Researcher: This site on hydroxymyristoyl-ACP dehydratase mixes greasy side chains with charged groups and backbone that needs hydrogen bonds. How does a 74-residue minibinder cover the first without stranding the rest?

The target is MGIFEKALISGDELLEYIPQRCPFVMVDSYYGKRELSSFTGLTVRDGNVLTDGNLFSESGLIEHMAQSAAVSAGVDFIARGSSVPKGFIGAVSKMKIRMLPEVGKKLNTTITEIQKFQGISLVSAKVECEDQIVAECELKIFLQENE

The starting binder is RNFEIKELRVGKNVPQEVLDELLEFADEMAEVFKGSDAEPLLFTMQAGEEANILFHMLVFPEDGKVKVKLIVAN

Backbone model:
Amino acid sequence: MGIFEKALISGDELLEYIPQRCPFVMVDSYYGKRELSSFTGLTVRDGNVLTDGNLFSESGLIEHMAQSAAVSAGVDFIARGSSVPKGFIGAVSKMKIRMLPEVGKKLNTTITEIQKFQGISLVSAKVECEDQIVAECELKIFLQENE
Amino acid sequence: RNFEIKELRVGKNVPQEVLDELLEFADEMAEVFKGSDAEPLLFTMQAGEEANILFHMLVFPEDGKVKVKLIVAN
């Protein structure tokens, strides 16, 4: 069975692992983690707030990658009995947008941890649609602490 | 303002004072970029005290200026 075939967490259950809520949820599936890589997904729905016409926007792709990183972190927080962070602050580097996915398309996303320094993570993100890379970047993520 | 708006989308139920605070925050972040080659900064977090107002803000240099994309919804 391929990595992106059966989600471990999806739909409303996924909301337990991230702070974002309707209409601003840009990740709908988590397929788990293998070594340093986490795997997420999104089906681009008609009416998504970050679409422009029939296309998922650049801002949508960036937000999807950030929320995908948030899901991986949220799983760790929940597993140790902590609450999820309130949000994410980060630097975006090496951004490449190769195409904007159409409404109805399924995005398969890989988040790979590059480095981690006590609450600051450097990750790479790669978004694929129909086995083509559509977007990629690196994110330096600072998790906003809950009090 | 220390920035130019590249994109602004505001949900119809977002209070003006929340938007004003986000624009002031963008102005503060743009000060960091003044005359800079800094990497784009992404903020994706809740706005204000209530969890139902969320925003996506990208602050980035372009054409010798600081640009902001801000999307806020509830």

Modeller: Its second strand pairs with the target's strand from Phe88 to Val92, while its third lies against target Phe24, Ile62 and Glu63. All structures and binding outcomes here are computed, not measured. Each round makes substitutions in the template, the best binder so far.

Researcher: Binder Phe43 rests on target Ile89. Binder His56 touches target Phe24, Ser59 and Ile62 and hydrogen-bonds to Glu63. What consequence do Phe43 to His and His56 to Asn have?

Modeller: Predicted binding becomes weaker, and no reliable bound arrangement emerges. The shorter Asn may not reach target Glu63, but either substitution could be responsible.

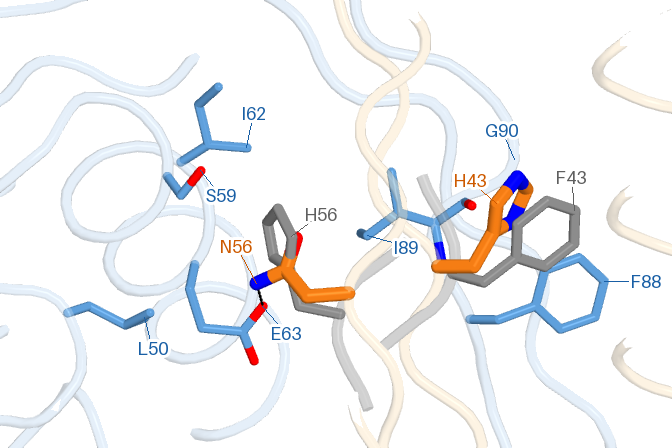
His56 to Asn and Phe43 to His near target Glu63 and Ile89, with old side chains gray, new ones orange and target residues blue. The close-ups each come from a single predicted structure, whose polar contacts are dashed; the text counts only contacts that most of the models share.

Researcher: Binder Leu42 touches target Ile62 and Val92, and binder Leu54 meets target Gln20, Arg21 and Phe24. What's the outcome of Leu42 to Tyr with Leu54 to Met?

Modeller: No meaningful shift is predicted, so the template stays. Tyr keeps the backbone bond to target Gly90 and extends to Ala66, Ala91 and Leu139, while Met loses target Arg21. There seems to be room for a ring, without evident reward.

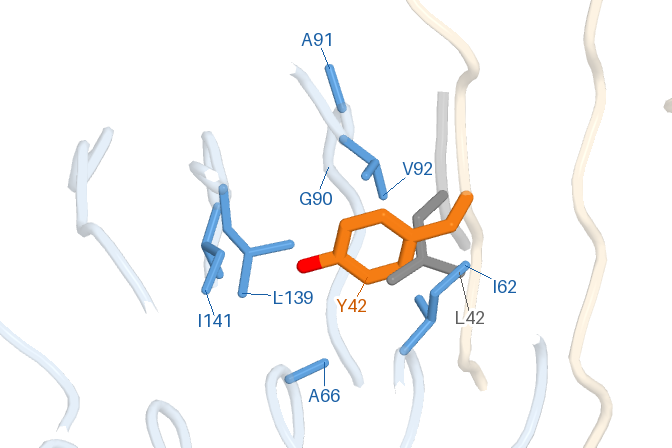
Leu42 to Tyr among target Ile62, Ala66, Val92 and Leu139.

Researcher: I need a binder at least as good as the template. Does Leu54 to Ile with Ile71 to Asp clear that bar? Both original residues touch target Phe24, and Ile71 also meets target Leu50.

Modeller: No, it is predicted to fall short, with no dependable placement. A carboxylate against that greasy patch is a plausible cause.

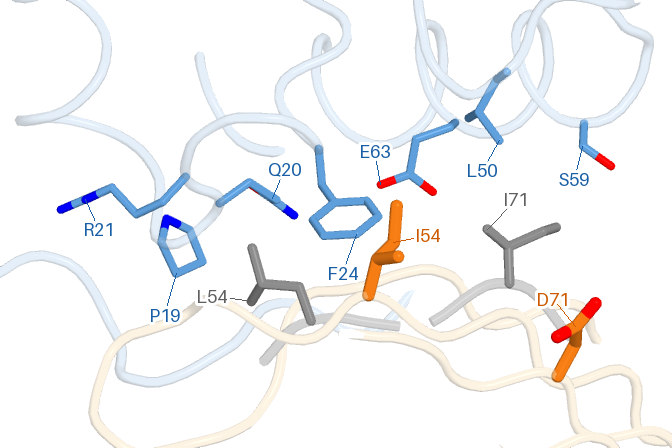
Leu54 to Ile and Ile71 to Asp near target Arg21, Phe24 and Leu50.

Researcher: Binder Thr44 hydrogen-bonds to target Gln20 and, like binder His56, to target Glu63. Would you keep or drop Thr44 to Lys with His56 to Asn?

Modeller: Drop it; predicted binding suffers, and the complex is uncertain. Lys might seem suited to a glutamate, but replacing both partners of target Glu63 probably spoils the hydrogen-bond geometry.

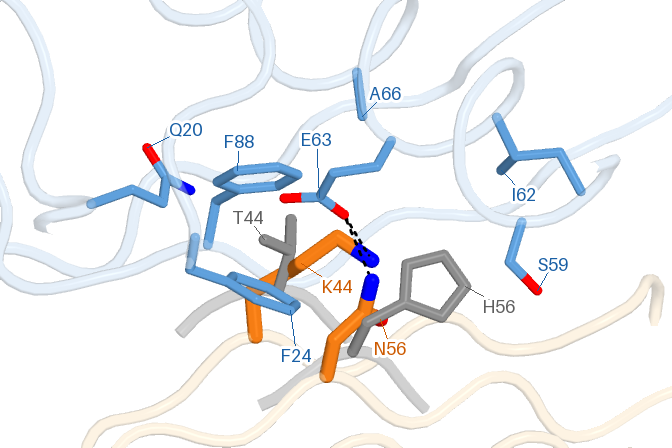
Thr44 to Lys and His56 to Asn around target Gln20 and Glu63.

Researcher: Binder Arg9 bonds to the backbone of target Val49 and Thr51 and forms a salt bridge with Asp52. Binder Glu39 forms one with target Lys140. How would Arg9 to Lys with Glu39 to Asp change engagement?

Modeller: It leaves modelled engagement about the same. Lys retains target Thr51 and Asp52, while Asp touches target Val92 and Ser93 but loses the Lys140 bridge, which may therefore be dispensable.

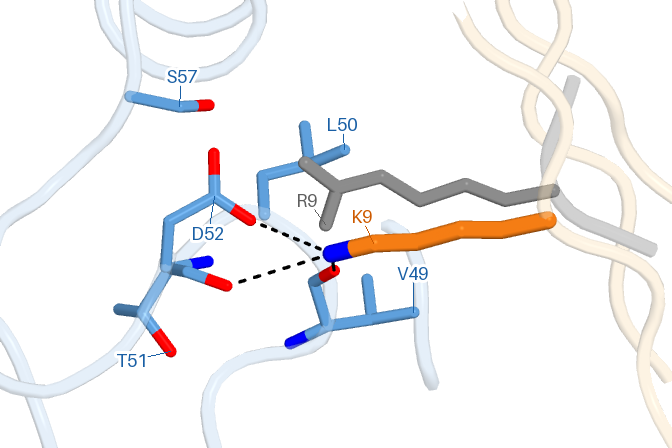
Arg9 to Lys beside target Val49, Thr51 and Asp52.

Researcher: Can you tell me whether Thr44 to Met with Phe55 to Leu damages the interface? The Thr bonds to target Gln20 and Glu63, whereas the Phe only grazes target Phe24.

Modeller: Yes, binding is expected to suffer, and no trustworthy complex results. Met cannot replace the hydroxyl's hydrogen bonds, though losing Phe could also disturb the binder's fold.

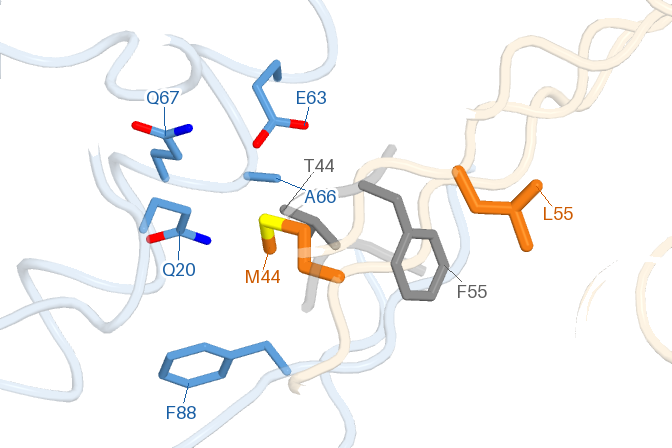
Thr44 to Met and Phe55 to Leu, with target Gln20, Glu63 and Phe88.

Researcher: Binder Pro40 sits against target Val92, and binder His56 bonds to target Glu63. What follows from Pro40 to Phe with His56 to Arg?

Modeller: Computed binding becomes weaker, with no settled geometry to inspect. Arg may be too long for the space His occupies, but its effect cannot be separated from Phe's.

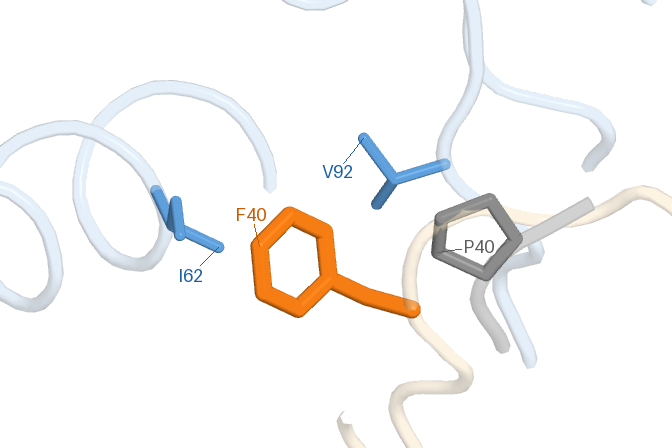
Pro40 to Phe beside target Ile62 and Val92.

Researcher: Binder Leu42 lies against target Ile62 and Val92, which binder Leu58 only brushes. What's the outcome of Leu42 to Asn with Leu58 to Ile?

Modeller: A predicted reduction, leaving the binder's position unclear. A small polar amide probably suits those hydrophobic neighbours poorly.

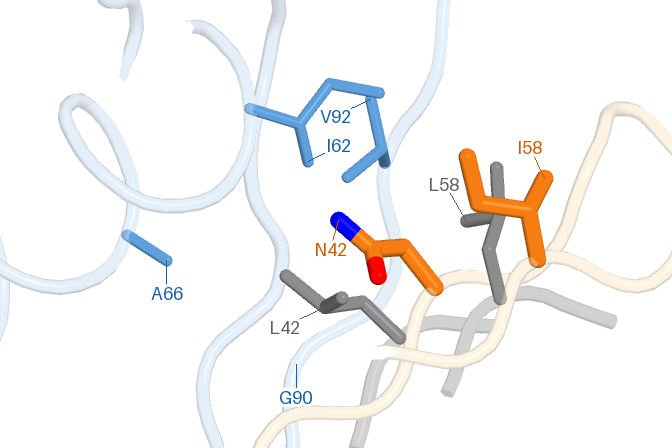
Leu42 to Asn and Leu58 to Ile near target Ile62 and Val92.

Researcher: Binder Arg9 engages the target's Val49, Thr51 and Asp52, and binder Leu41 touches target Ala91. Does Arg9 to Phe with Leu41 to Asp at least match the template?

Modeller: No, it falls short in the prediction, and its contacts are unresolved. Phe has no side-chain hydrogen-bond donor, and Asp generally suits strands poorly, so both may hurt.

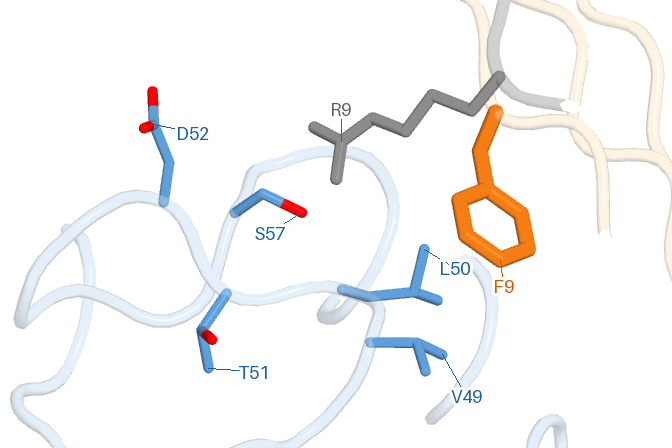
Arg9 to Phe near target Val49, Thr51 and Asp52.

Researcher: Binder Phe55 skims target Phe24, and binder Ile71 contacts target Phe24 and Leu50. Would you keep Phe55 to Tyr with Ile71 to Val?

Modeller: Either way; predicted binding hardly shifts, so the template stands. Val holds both contacts, Tyr stays peripheral, and binder Ala73 now meets target Phe24. A smaller hydrophobic residue apparently suffices.

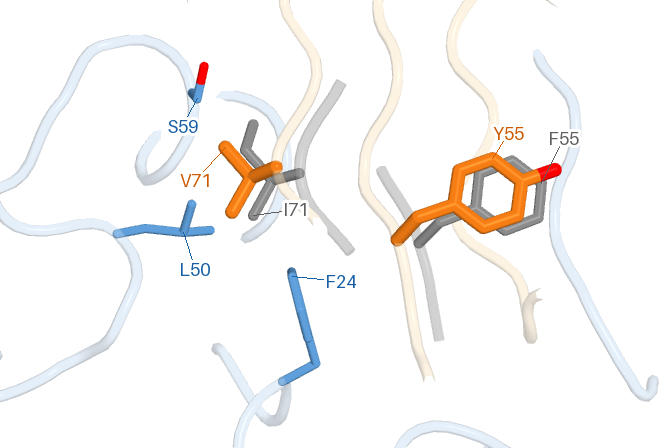
Ile71 to Val and Phe55 to Tyr, with target Phe24 and Leu50.

Researcher: Binder Glu39 contacts target Ala91, Ser93 and Lys140, and binder Pro40 pairs with target Val92. How would Glu39 to Asp with Pro40 to Trp change engagement?

Modeller: Predicted engagement is essentially unchanged, and neither is adopted. Trp covers target Glu58, Ile62 and Val92, and Asp bonds to the backbone of target Val92 and Lys94. Binder Arg9 loses its bonds to target Thr51 and Asp52, so gains and losses may cancel.

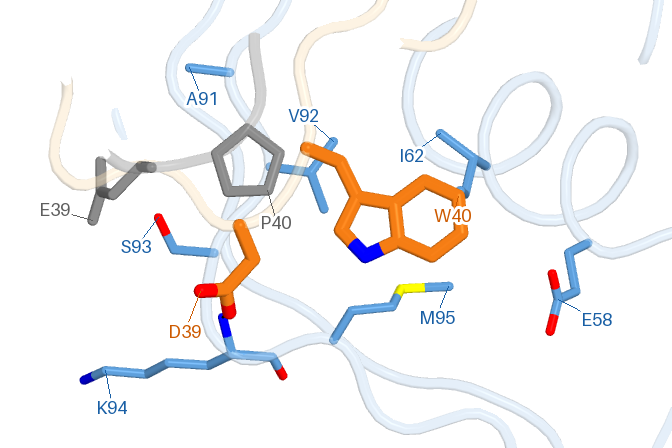
Pro40 to Trp and Glu39 to Asp near target Ile62, Val92 and Lys94.

Researcher: Does Arg9 to Ile with Gln46 to Ser damage the interface? The Arg bonds to target Val49, Thr51 and Asp52, while the Gln scarcely reaches target Lys86.

Modeller: Yes, binding is predicted to suffer, with no convincing bound structure. As with Phe, removing the hydrogen-bond donor at binder position 9 is a possible reason.

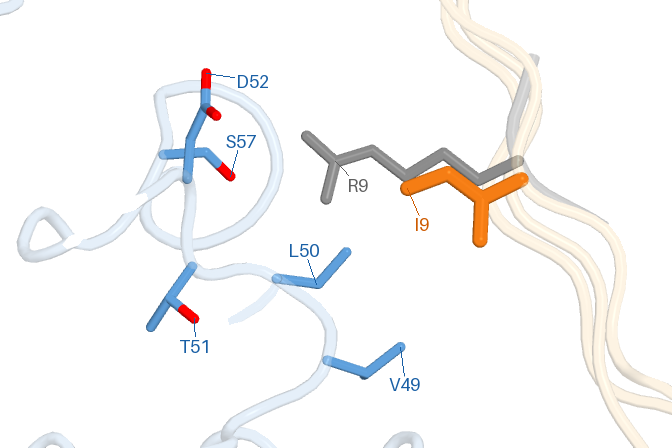
Arg9 to Ile beside target Val49, Thr51 and Asp52.

Researcher: Binder Pro40 touches target Val92, and binder Leu54 touches target Gln20, Arg21 and Phe24. What consequence do Pro40 to Leu and Leu54 to Asn have?

Modeller: Predicted binding becomes much stronger, and this is the new template. Leu adds target Ile62, while Asn keeps target Phe24 and bonds to the backbone of Cys22. Binder Glu39 gains bonds to the backbone of target Val92, Lys94 and Met95, although binder Arg9 lets go of target Thr51 and Asp52. Replacing proline may improve strand pairing, and Asn may satisfy a polar group in the target's loop. Neither can take sole credit, especially as similar strand bonds appear in the Trp variant without a net gain.

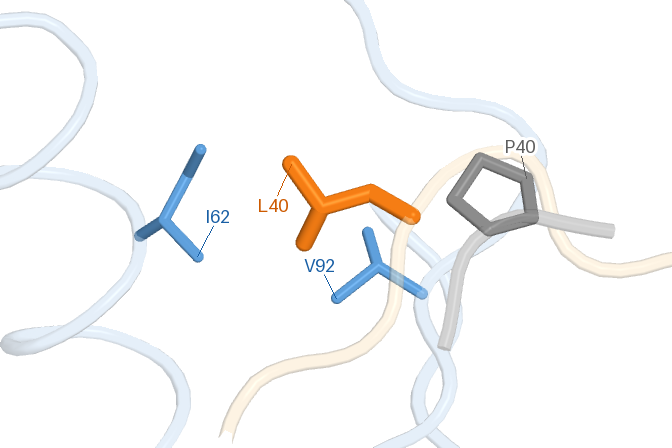
Pro40 to Leu beside target Ile62 and Val92.

Researcher: Glu17 and Met29, in the binder's helix, make no lasting target contact. What's the outcome of Glu17 to Ser with Met29 to Gln?

Modeller: A predicted improvement, so both carry forward. Neither new residue steadily touches the target, and binder Ala73 loses target Phe24. The contacts don't explain this gain.

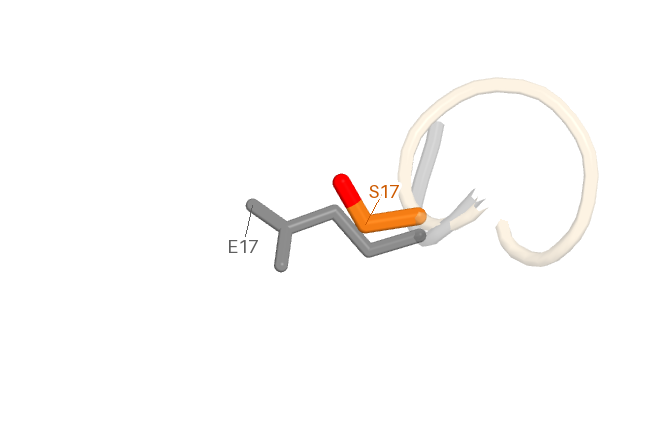
Glu17 to Ser, with no target residue close enough to draw.

Researcher: Binder Leu58 now rests on target Ser59, while binder Pro61 has no stable target partner. Does Leu58 to Glu with Pro61 to Ser clear the template's bar?

Modeller: Yes, and it is predicted to surpass it, becoming the template. Glu keeps that contact and adds a hydrogen bond to target Ser59, as does binder Lys69, while binder His56 loses a contact with target Leu50. Polar partners probably suit the serine, though removing proline may also help.

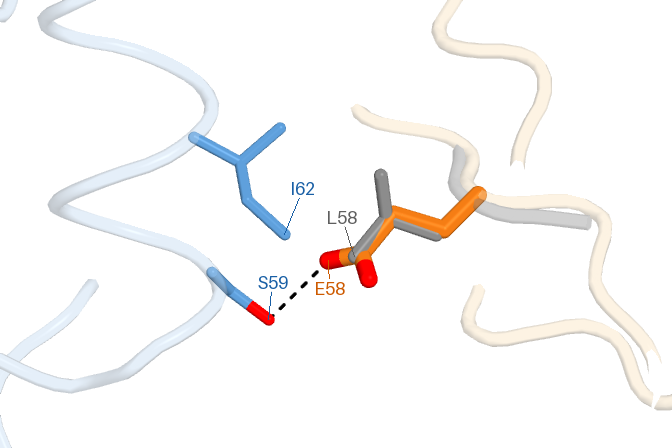
Leu58 to Glu near target Ser59 and Ile62.

Researcher: Binder Glu39 bonds to the backbone of target Lys94 and Met95, and binder Leu40 touches target Ile62 and Val92. Would you keep Glu39 to Phe with Leu40 to Met?

Modeller: Drop it; modelled binding suffers. Met preserves Leu's contacts, but Phe trades those two hydrogen bonds for packing against target Val92 and Met95, probably a poor exchange. Binder Glu58 also loses its packing against target Ser59.

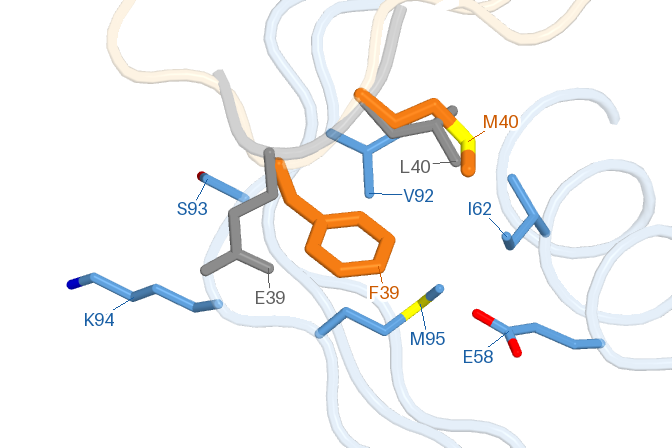
Leu40 to Met and Glu39 to Phe near target Val92, Lys94 and Met95.

Researcher: Binder Leu42 now touches target Glu63, and binder His56 still hydrogen-bonds to it. How would Leu42 to His with His56 to Tyr change engagement?

Modeller: It greatly weakens predicted engagement, so the template stays. The new His bonds to target Glu63, while Tyr gives up that bond, reaching target Leu50 and the backbone of Ser59. Binder Glu58 again loses its packing. The relocated hydrogen bond may be a poor replacement, or Tyr may crowd the site.

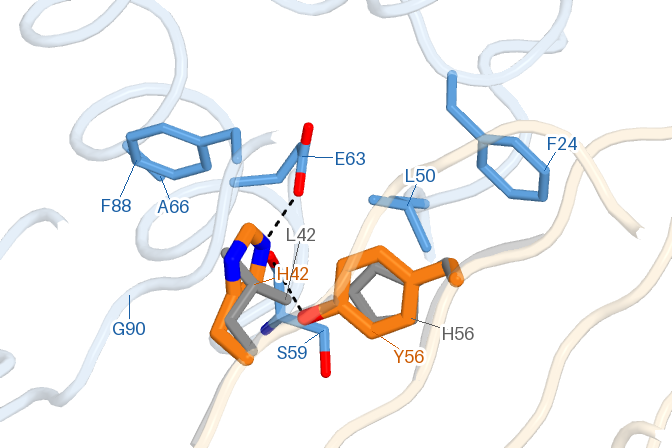
Leu42 to His and His56 to Tyr among target Phe24, Ser59 and Glu63.

Researcher: Which design comes out best, and what does this target want?

Modeller: The best carries Glu17 to Ser, Met29 to Gln, Pro40 to Leu, Leu54 to Asn, Leu58 to Glu and Pro61 to Ser. Its interface is confidently modelled, and its predicted binding is far better than the start's.

Its sequence is RNFEIKELRVGKNVPQSVLDELLEFADEQAEVFKGSDAELLLFTMQAGEEANINFHMEVFSEDGKVKVKLIVAN

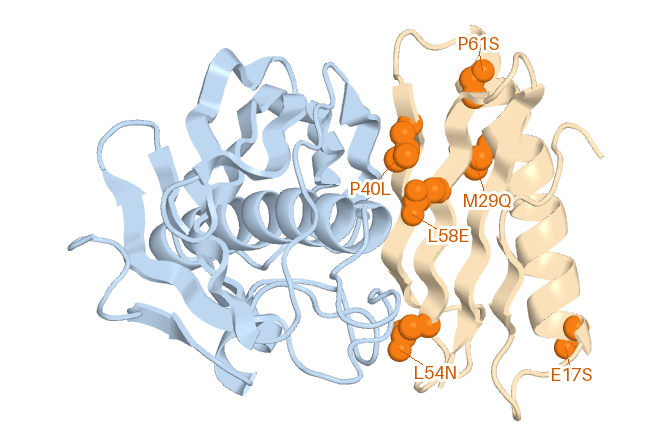
The whole final complex, with the target pale blue, the binder pale orange and side chains that differ from the start as orange spheres.

Modeller: The predictions favor a binder strand, positions 39 to 44, laid along the target's strand and paired with its Gly90 and Val92. On the binder, they favor a carboxylate at 39, Leu at 40, and hydrophobic side chains at 41 to 43 and 71. Polar residues belong where they have partners: binder Thr44 and His56 for target Glu63, binder Asn54 for the backbone of target Cys22, and binder Glu58 and Lys69 for target Ser59. Arg or Lys suits binder position 9.

Because the substitutions come in pairs, each preference is an inference. With that caution, the predictions argue against replacing binder Thr44 or His56, putting Asp at 41 or 71, putting Asn or His at 42, or trading the hydrogen bonds at 9 and 39 for hydrophobic bulk.